The target is an osmotin, a thaumatin-like protein from the fungal family Teratosphaeriaceae.

Target sequence: MQFLTLALTASAALMASAVPHQHSHLHKRQSADTFTIDVHNQCNETHTFAIYQITSEFTVNKVSPSATIRPGHSRTIQAPFQETGLRLSMNENQWAAQTLFEFGYSAWSDLTGTAYDLSVMSGSQEGISVEPSNSACPSKICFPDNCSASEGWTNADQVSDGSPADTVCYQGMTDFKVTFCPPQTS

Starting minibinder, 92 residues: MKYTKEELNQLLIMLIEQMVFVMAPGTKISEIKLKFHKKIIKHLIENIEADEELKEEMKELLEGVNINTPSEEIKETFVELIAEIIKQIKKM

This is the structural model for those sequences.
Amino acid sequence: MQFLTLALTASAALMASAVPHQHSHLHKRQSADTFTIDVHNQCNETHTFAIYQITSEFTVNKVSPSATIRPGHSRTIQAPFQETGLRLSMNENQWAAQTLFEFGYSAWSDLTGTAYDLSVMSGSQEGISVEPSNSACPSKICFPDNCSASEGWTNADQVSDGSPADTVCYQGMTDFKVTFCPPQTS
Amino acid sequence: MKYTKEELNQLLIMLIEQMVFVMAPGTKISEIKLKFHKKIIKHLIENIEADEELKEEMKELLEGVNINTPSEEIKETFVELIAEIIKQIKKM
Repeated sequence: MQFLTLALTASAALMASAVPHQHSHLHKRQSADTFTIDVHNQCNETHTFAIYQITSEFTVNKVSPSATIRPGHSRTIQAPFQETGLRLSMNENQWAAQTLFEFGYSAWSDLTGTAYDLSVMSGSQEGISVEPSNSACPSKICFPDNCSASEGWTNADQVSDGSPADTVCYQGMTDFKVTFCPPQTS
Repeated sequence: MKYTKEELNQLLIMLIEQMVFVMAPGTKISEIKLKFHKKIIKHLIENIEADEELKEEMKELLEGVNINTPSEEIKETFVELIAEIIKQIKKM
């Protein structure tokens, strides 16, 4: 009686615990094959956003559906996990000046994480901010006219200072909220 | 066939944007990422306007980097190569 009851109860509880346990741990982004990017357009114009991959031949591949977002609105874009990095941008012509969020999966040894940075280096006028969903990963904000070296790429010479704008956050995968043209206080 | 200075600056920007997977502290590069970055850096070396001796020296330094190279040595080598590329582009 005791063994049969314990075996059935334990098996059912473990199966139920596995499902509710996964839900109770979902405060960190689920391990699907994608990043979820919540894109906010606070610029004065409607923009079309997408995720792009730069190849080793400097060609540009669009790797997400496009999202057309009106001023003051937001939409979610799914981005794939890839060995190489990805960029979120407002312009299909990747040779054009634009503000960028660059991100991707990073893993080595027994560490897994998310690599990311902001860039205004190509000469765009739009500011940008990023807030990872995992609060242990640092947020960043960068305006073309007010951007510390740890917050964003403003010029190529930062590579010689240890690339201070780059972050790898070894807290597993994280999703992102990215705002183009965020409010600039003061 | 030759890039303008402005086009080389854009390729440099694309390289730097991809380097977050190499340059960030504590990273260890995978073989796929290493081959990807070496290919991009080699492309820039081949297309900058610089003495052929300098280009050959840079390519030899790049080719000496492999998956068995300590990660910090890979990063230092890439920083040195990128800094030289920046210098040569500025001279155009």

The target site spans strands, loops and a short helical stretch. It offers nonpolar side chains such as F58, W95, M121 and W153 alongside charged ones such as E83, R87, E102 and D157. Every structure and binding outcome described here is computed, not measured. Each mutant is compared with the parent, the best design up to that point.

## Mutant 1: L15W

In predicted binding, is L15W an improvement or a regression over the parent?

Result: A regression. In binder helix 1, L15 only grazes target F58, and tryptophan does no more, while neighbouring binder M14 loses its packing on F58. The larger ring may disturb the local fit without adding useful contact.

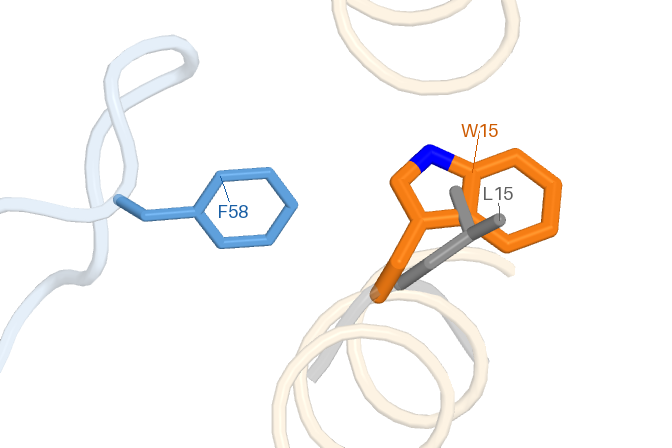
L15W beside target F58, with the old side chain gray, the new one orange and the target blue. Dashes in these pictures mark polar contacts in a single prediction; the text counts only contacts that most of the models share.

## Mutant 2: I13Q/E17R

Is I13Q/E17R predicted to be better, worse or a tie?

Result: A tie, so the parent stays. In binder helix 1, Q13 keeps isoleucine's contact with target M121 but not S122. Binder E17 forms a salt bridge with target R87 while lying near the like-charged E102. Arginine instead meets a like charge in R87 and hydrogen-bonds to target S119. The pose shifts, and gains and losses seem to cancel.

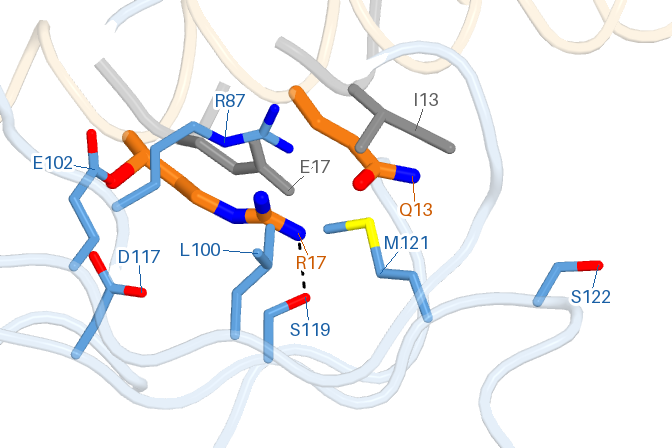
I13Q/E17R among target R87, E102, S119, M121 and S122.

## Mutant 3: K28Y

If the binder differs from the parent only by K28Y, how does its predicted affinity compare?

Result: It is roughly unchanged, and K28 stays. Both lysine and tyrosine rest against target W108 from this binder loop, so an aromatic ring appears to offer nothing beyond lysine's hydrocarbon stem.

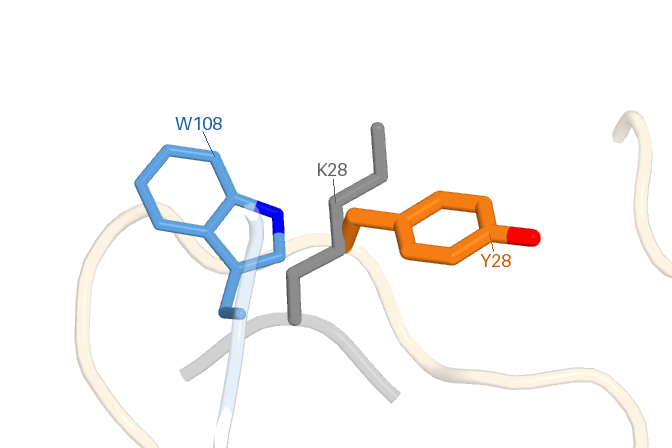
K28Y next to target W108.

## Mutant 4: I16W

Which is expected to bind more tightly, I16W or the parent?

Result: The parent, by a wide margin. I16, in binder helix 1, nestles against target M121, W153 and A156. The mutant cannot be placed reliably on the target, so its contacts are unknown. Tryptophan is probably too large for this nonpolar space.

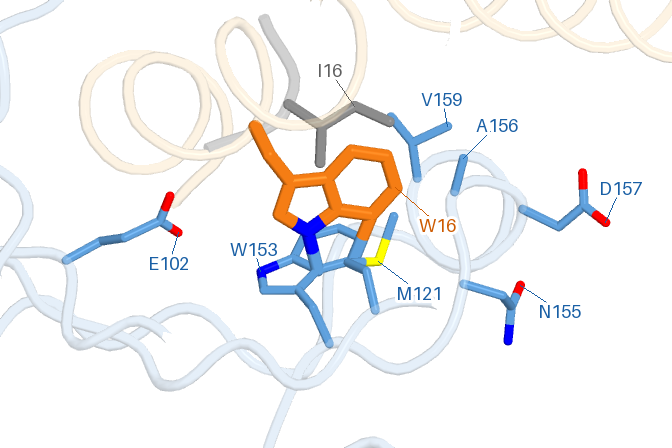
I16W with target residues including M121, W153 and A156.

## Mutant 5: F36L/K39T

Does F36L/K39T improve modelled binding or set it back?

Result: It sets it back. In binder helix 2, F36 covers target T55, S56 and T84, whereas leucine reaches only S56. Binder T39 gives up lysine's salt bridge to target E57 and hardly meets S56. Binder M14, Q18 and F21 also lose contacts. Shorter side chains may loosen the fit, but this pair cannot show which mutation is responsible.

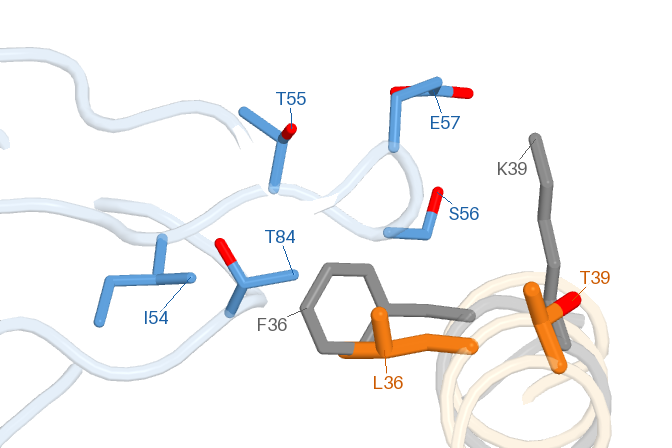
F36L/K39T facing target T55, S56, E57 and T84.

## Mutant 6: S30T

Better, worse or a tie: where does the prediction put S30T?

Result: Better, and it becomes the parent. In the binder loop, S30 hydrogen-bonds to target E83, while threonine has no consistent target partner in this model. Elsewhere, binder M14 gains packing on target V60. These contacts do not readily explain the gain.

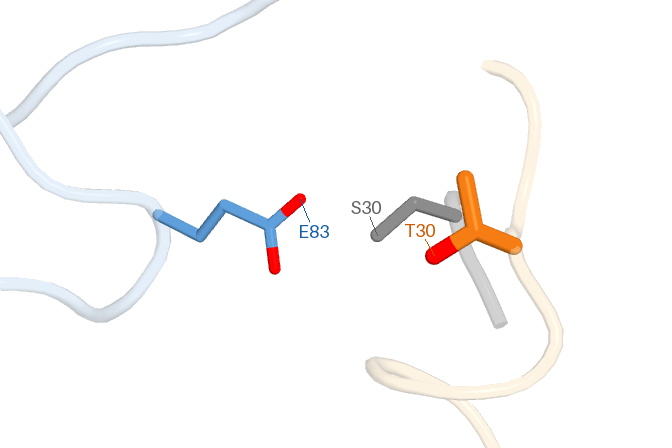
S30T near target E83.

## Mutant 7: F21S

Suppose F21S is the only change to the parent. What happens to the computed affinity?

Result: It stays comparable, and F21 is retained. This ring in binder helix 1 lies over target G85, F103, G104 and A115. Serine instead hydrogen-bonds to the backbone of target E83, and binder E17 gains a hydrogen bond to target S119. The new polar contacts may offset the lost packing.

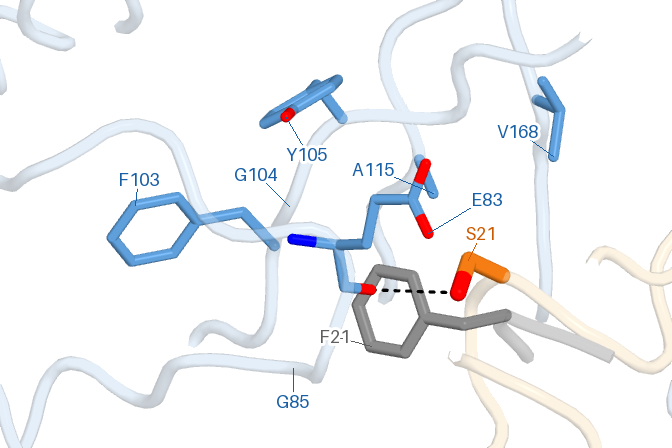
F21S with target E83, G85, F103, G104 and A115.

## Mutant 8: I13V/H43L

Between I13V/H43L and the parent, which is the tighter predicted binder?

Result: The parent. Binder V13 still touches target M121 but no longer S122. In binder helix 2, H43 leans on target F58, whereas leucine finds no lasting contact. Several helix 1 contacts also rearrange. Reduced packing at the mutated positions is a plausible cause, though their effects cannot be separated.

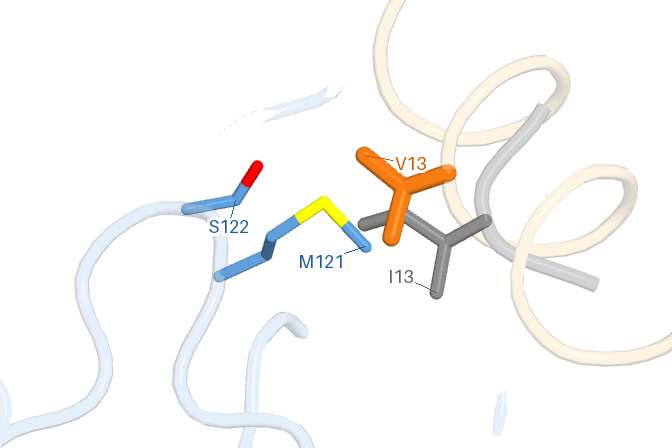
I13V beside target M121 and S122.

## Mutant 9: I40Q

For modelled binding, is I40Q a step forward or a step back?

Result: A step forward, and it joins S30T in the parent. Glutamine, in binder helix 2, preserves isoleucine's packing on target S56 and F58 and adds a hydrogen bond to the T55 backbone. Elsewhere, binder E17 gains a hydrogen bond to target S119, while binder Q18 loses one to G85. Glutamine probably suits this spot because its stem packs while its amide meets exposed backbone.

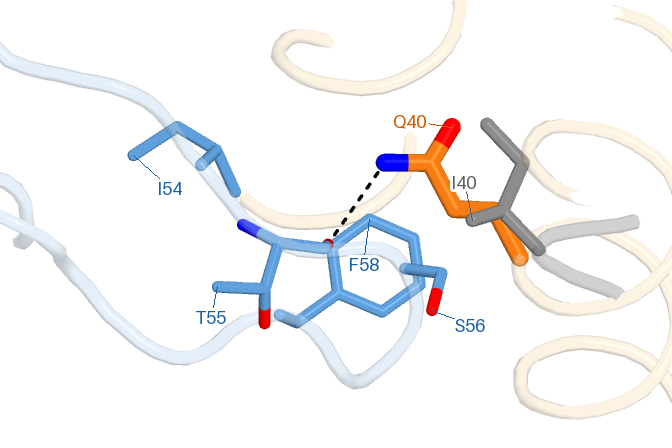
I40Q with target I54, T55, S56 and F58.

## Mutant 10: I86H

Does I86H come out better, worse or tied in the prediction?

Result: Tied, so I86 stays. In binder helix 4, isoleucine sits against target A156, while histidine only brushes A156 and D157. Close packing here seems to contribute little.

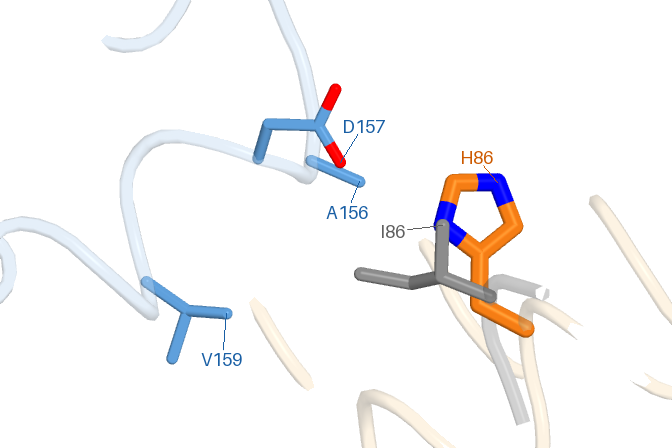
I86H near target A156, D157 and V159.

## Mutant 11: Q10K/K33Q

Imagine the parent with just Q10K/K33Q added. How does its expected affinity compare?

Result: It is higher, and both mutations are carried forward. Binder position 10 lies against target W95 before and after. In binder helix 2, Q33 keeps lysine's packing on target E83 and adds a hydrogen bond to its backbone. Binder Q18 and V20 gain contact with target G85 and D117, respectively. The backbone bond may help, but neither mutation is tested alone.

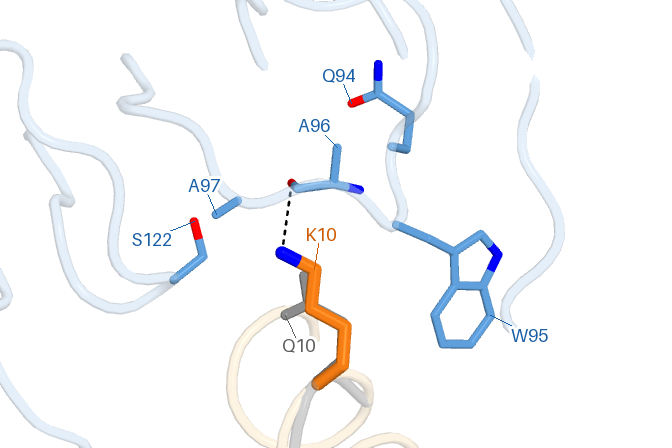
Q10K with target Q94, W95 and A96, the old binder overlaid on the new pose.

## Mutant 12: I32K

Which is modelled to hold the target more tightly, I32K or the parent?

Result: Neither; they look equivalent, and the parent stays. I32, in binder helix 2, skims target E83 and T84. Lysine settles against E83 but forms no salt bridge, which may be why the opposite charges bring no clear benefit.

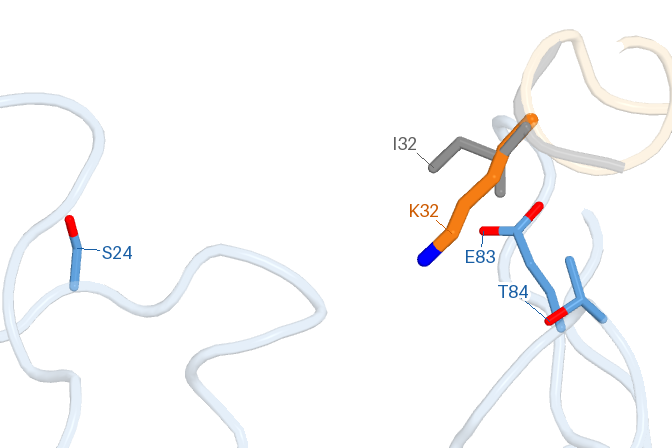
I32K beside target E83 and T84.

## Mutant 13: A83L

Is A83L an improvement or a regression in computed binding?

Result: Neither; it performs on par and is not kept. Binder A83, in helix 4, scarcely reaches target S160, while leucine contacts both V159 and S160. As with I86H, the prediction seems fairly insensitive to how closely this helix packs.

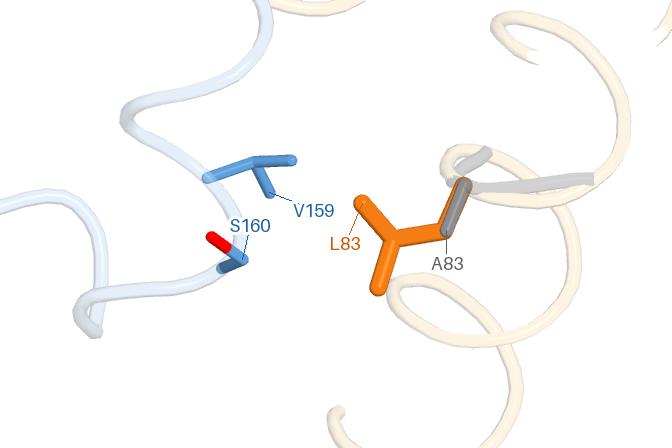
A83L next to target V159 and S160.

## Mutant 14: K28S/F36L

Which label fits the prediction for K28S/F36L: better, worse or tie?

Result: Tie, leaving the parent unchanged. Binder S28 loses most of lysine's contact with target W108, and binder A24 leaves target V168. This time, binder L36 keeps phenylalanine's contacts with target T55, S56 and T84. That casts suspicion on K39T in mutant 5, although the parents differ.

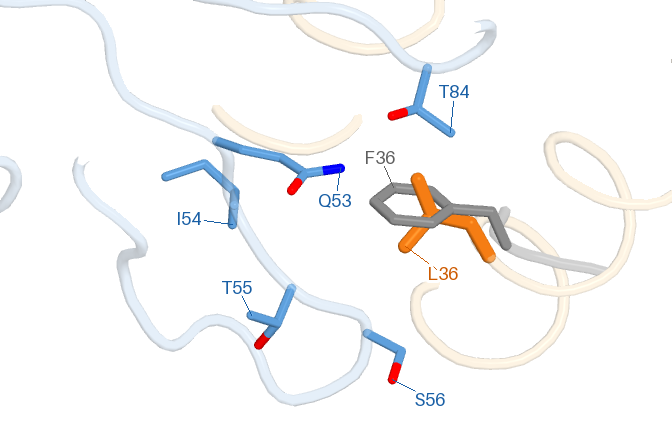
F36L facing target T55, S56 and T84.

## Mutant 15: Q40F

With Q40F as the only difference from the parent, how does predicted affinity compare?

Result: It is lower, so Q40 stays. Phenylalanine touches target F58 but loses the S56 contact and the hydrogen bond to the T55 backbone. Binder L11 and L15 also come away from F58, despite new packing by binder Y3 and F21 elsewhere. With both isoleucine and phenylalanine trailing glutamine, the amide probably matters.

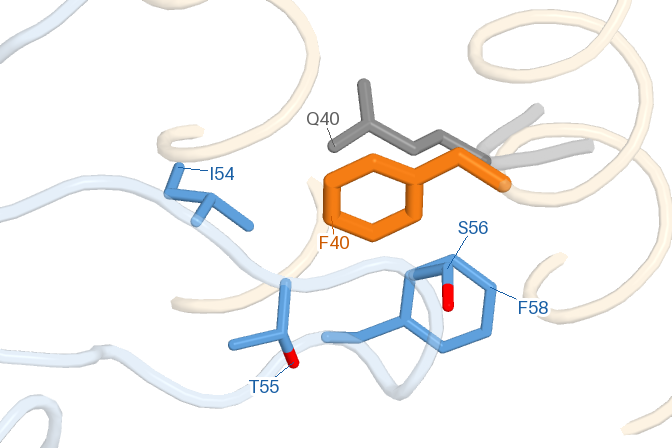
Q40F with target I54, T55, S56 and F58.

## Which design comes out best?

The best design carries Q10K/S30T/K33Q/I40Q and is predicted to bind far better than the start, with a confidently modelled interface.

Final sequence: MKYTKEELNKLLIMLIEQMVFVMAPGTKITEIQLKFHKKQIKHLIENIEADEELKEEMKELLEGVNINTPSEEIKETFVELIAEIIKQIKKM

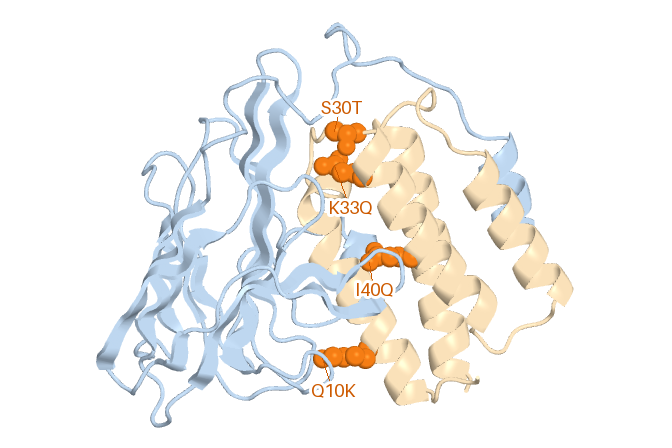
The final complex, with the target pale blue, the binder pale orange and the Q10K/S30T/K33Q/I40Q side chains as orange spheres.

## What does this target want from a binder?

The predictions favor a largely nonpolar face on binder helix 1: L11 and L15 on target F58, I13 on M121, and I16 against M121, W153 and A156. Within that face, binder E17 pairs with target R87 and S119, and binder Q18 bonds to the target backbone.

On helix 2, they favor side chains that both pack and hydrogen-bond to backbone. The clearest case is binder Q40 at target T55. Binder Q33 does the same at target E83, though its benefit is seen only together with K10. Threonine is preferred to serine at binder position 30 for unclear reasons; in the final model it too hydrogen-bonds to target E83.

Binder positions 21, 28, 32, 83 and 86 tolerate the substitutions tried, without gain. The predictions argue against tryptophan at 15 and especially 16, against isoleucine or phenylalanine at 40, and against the pairs F36L/K39T and I13V/H43L, both of which give up contact along the target's T55 to F58 stretch.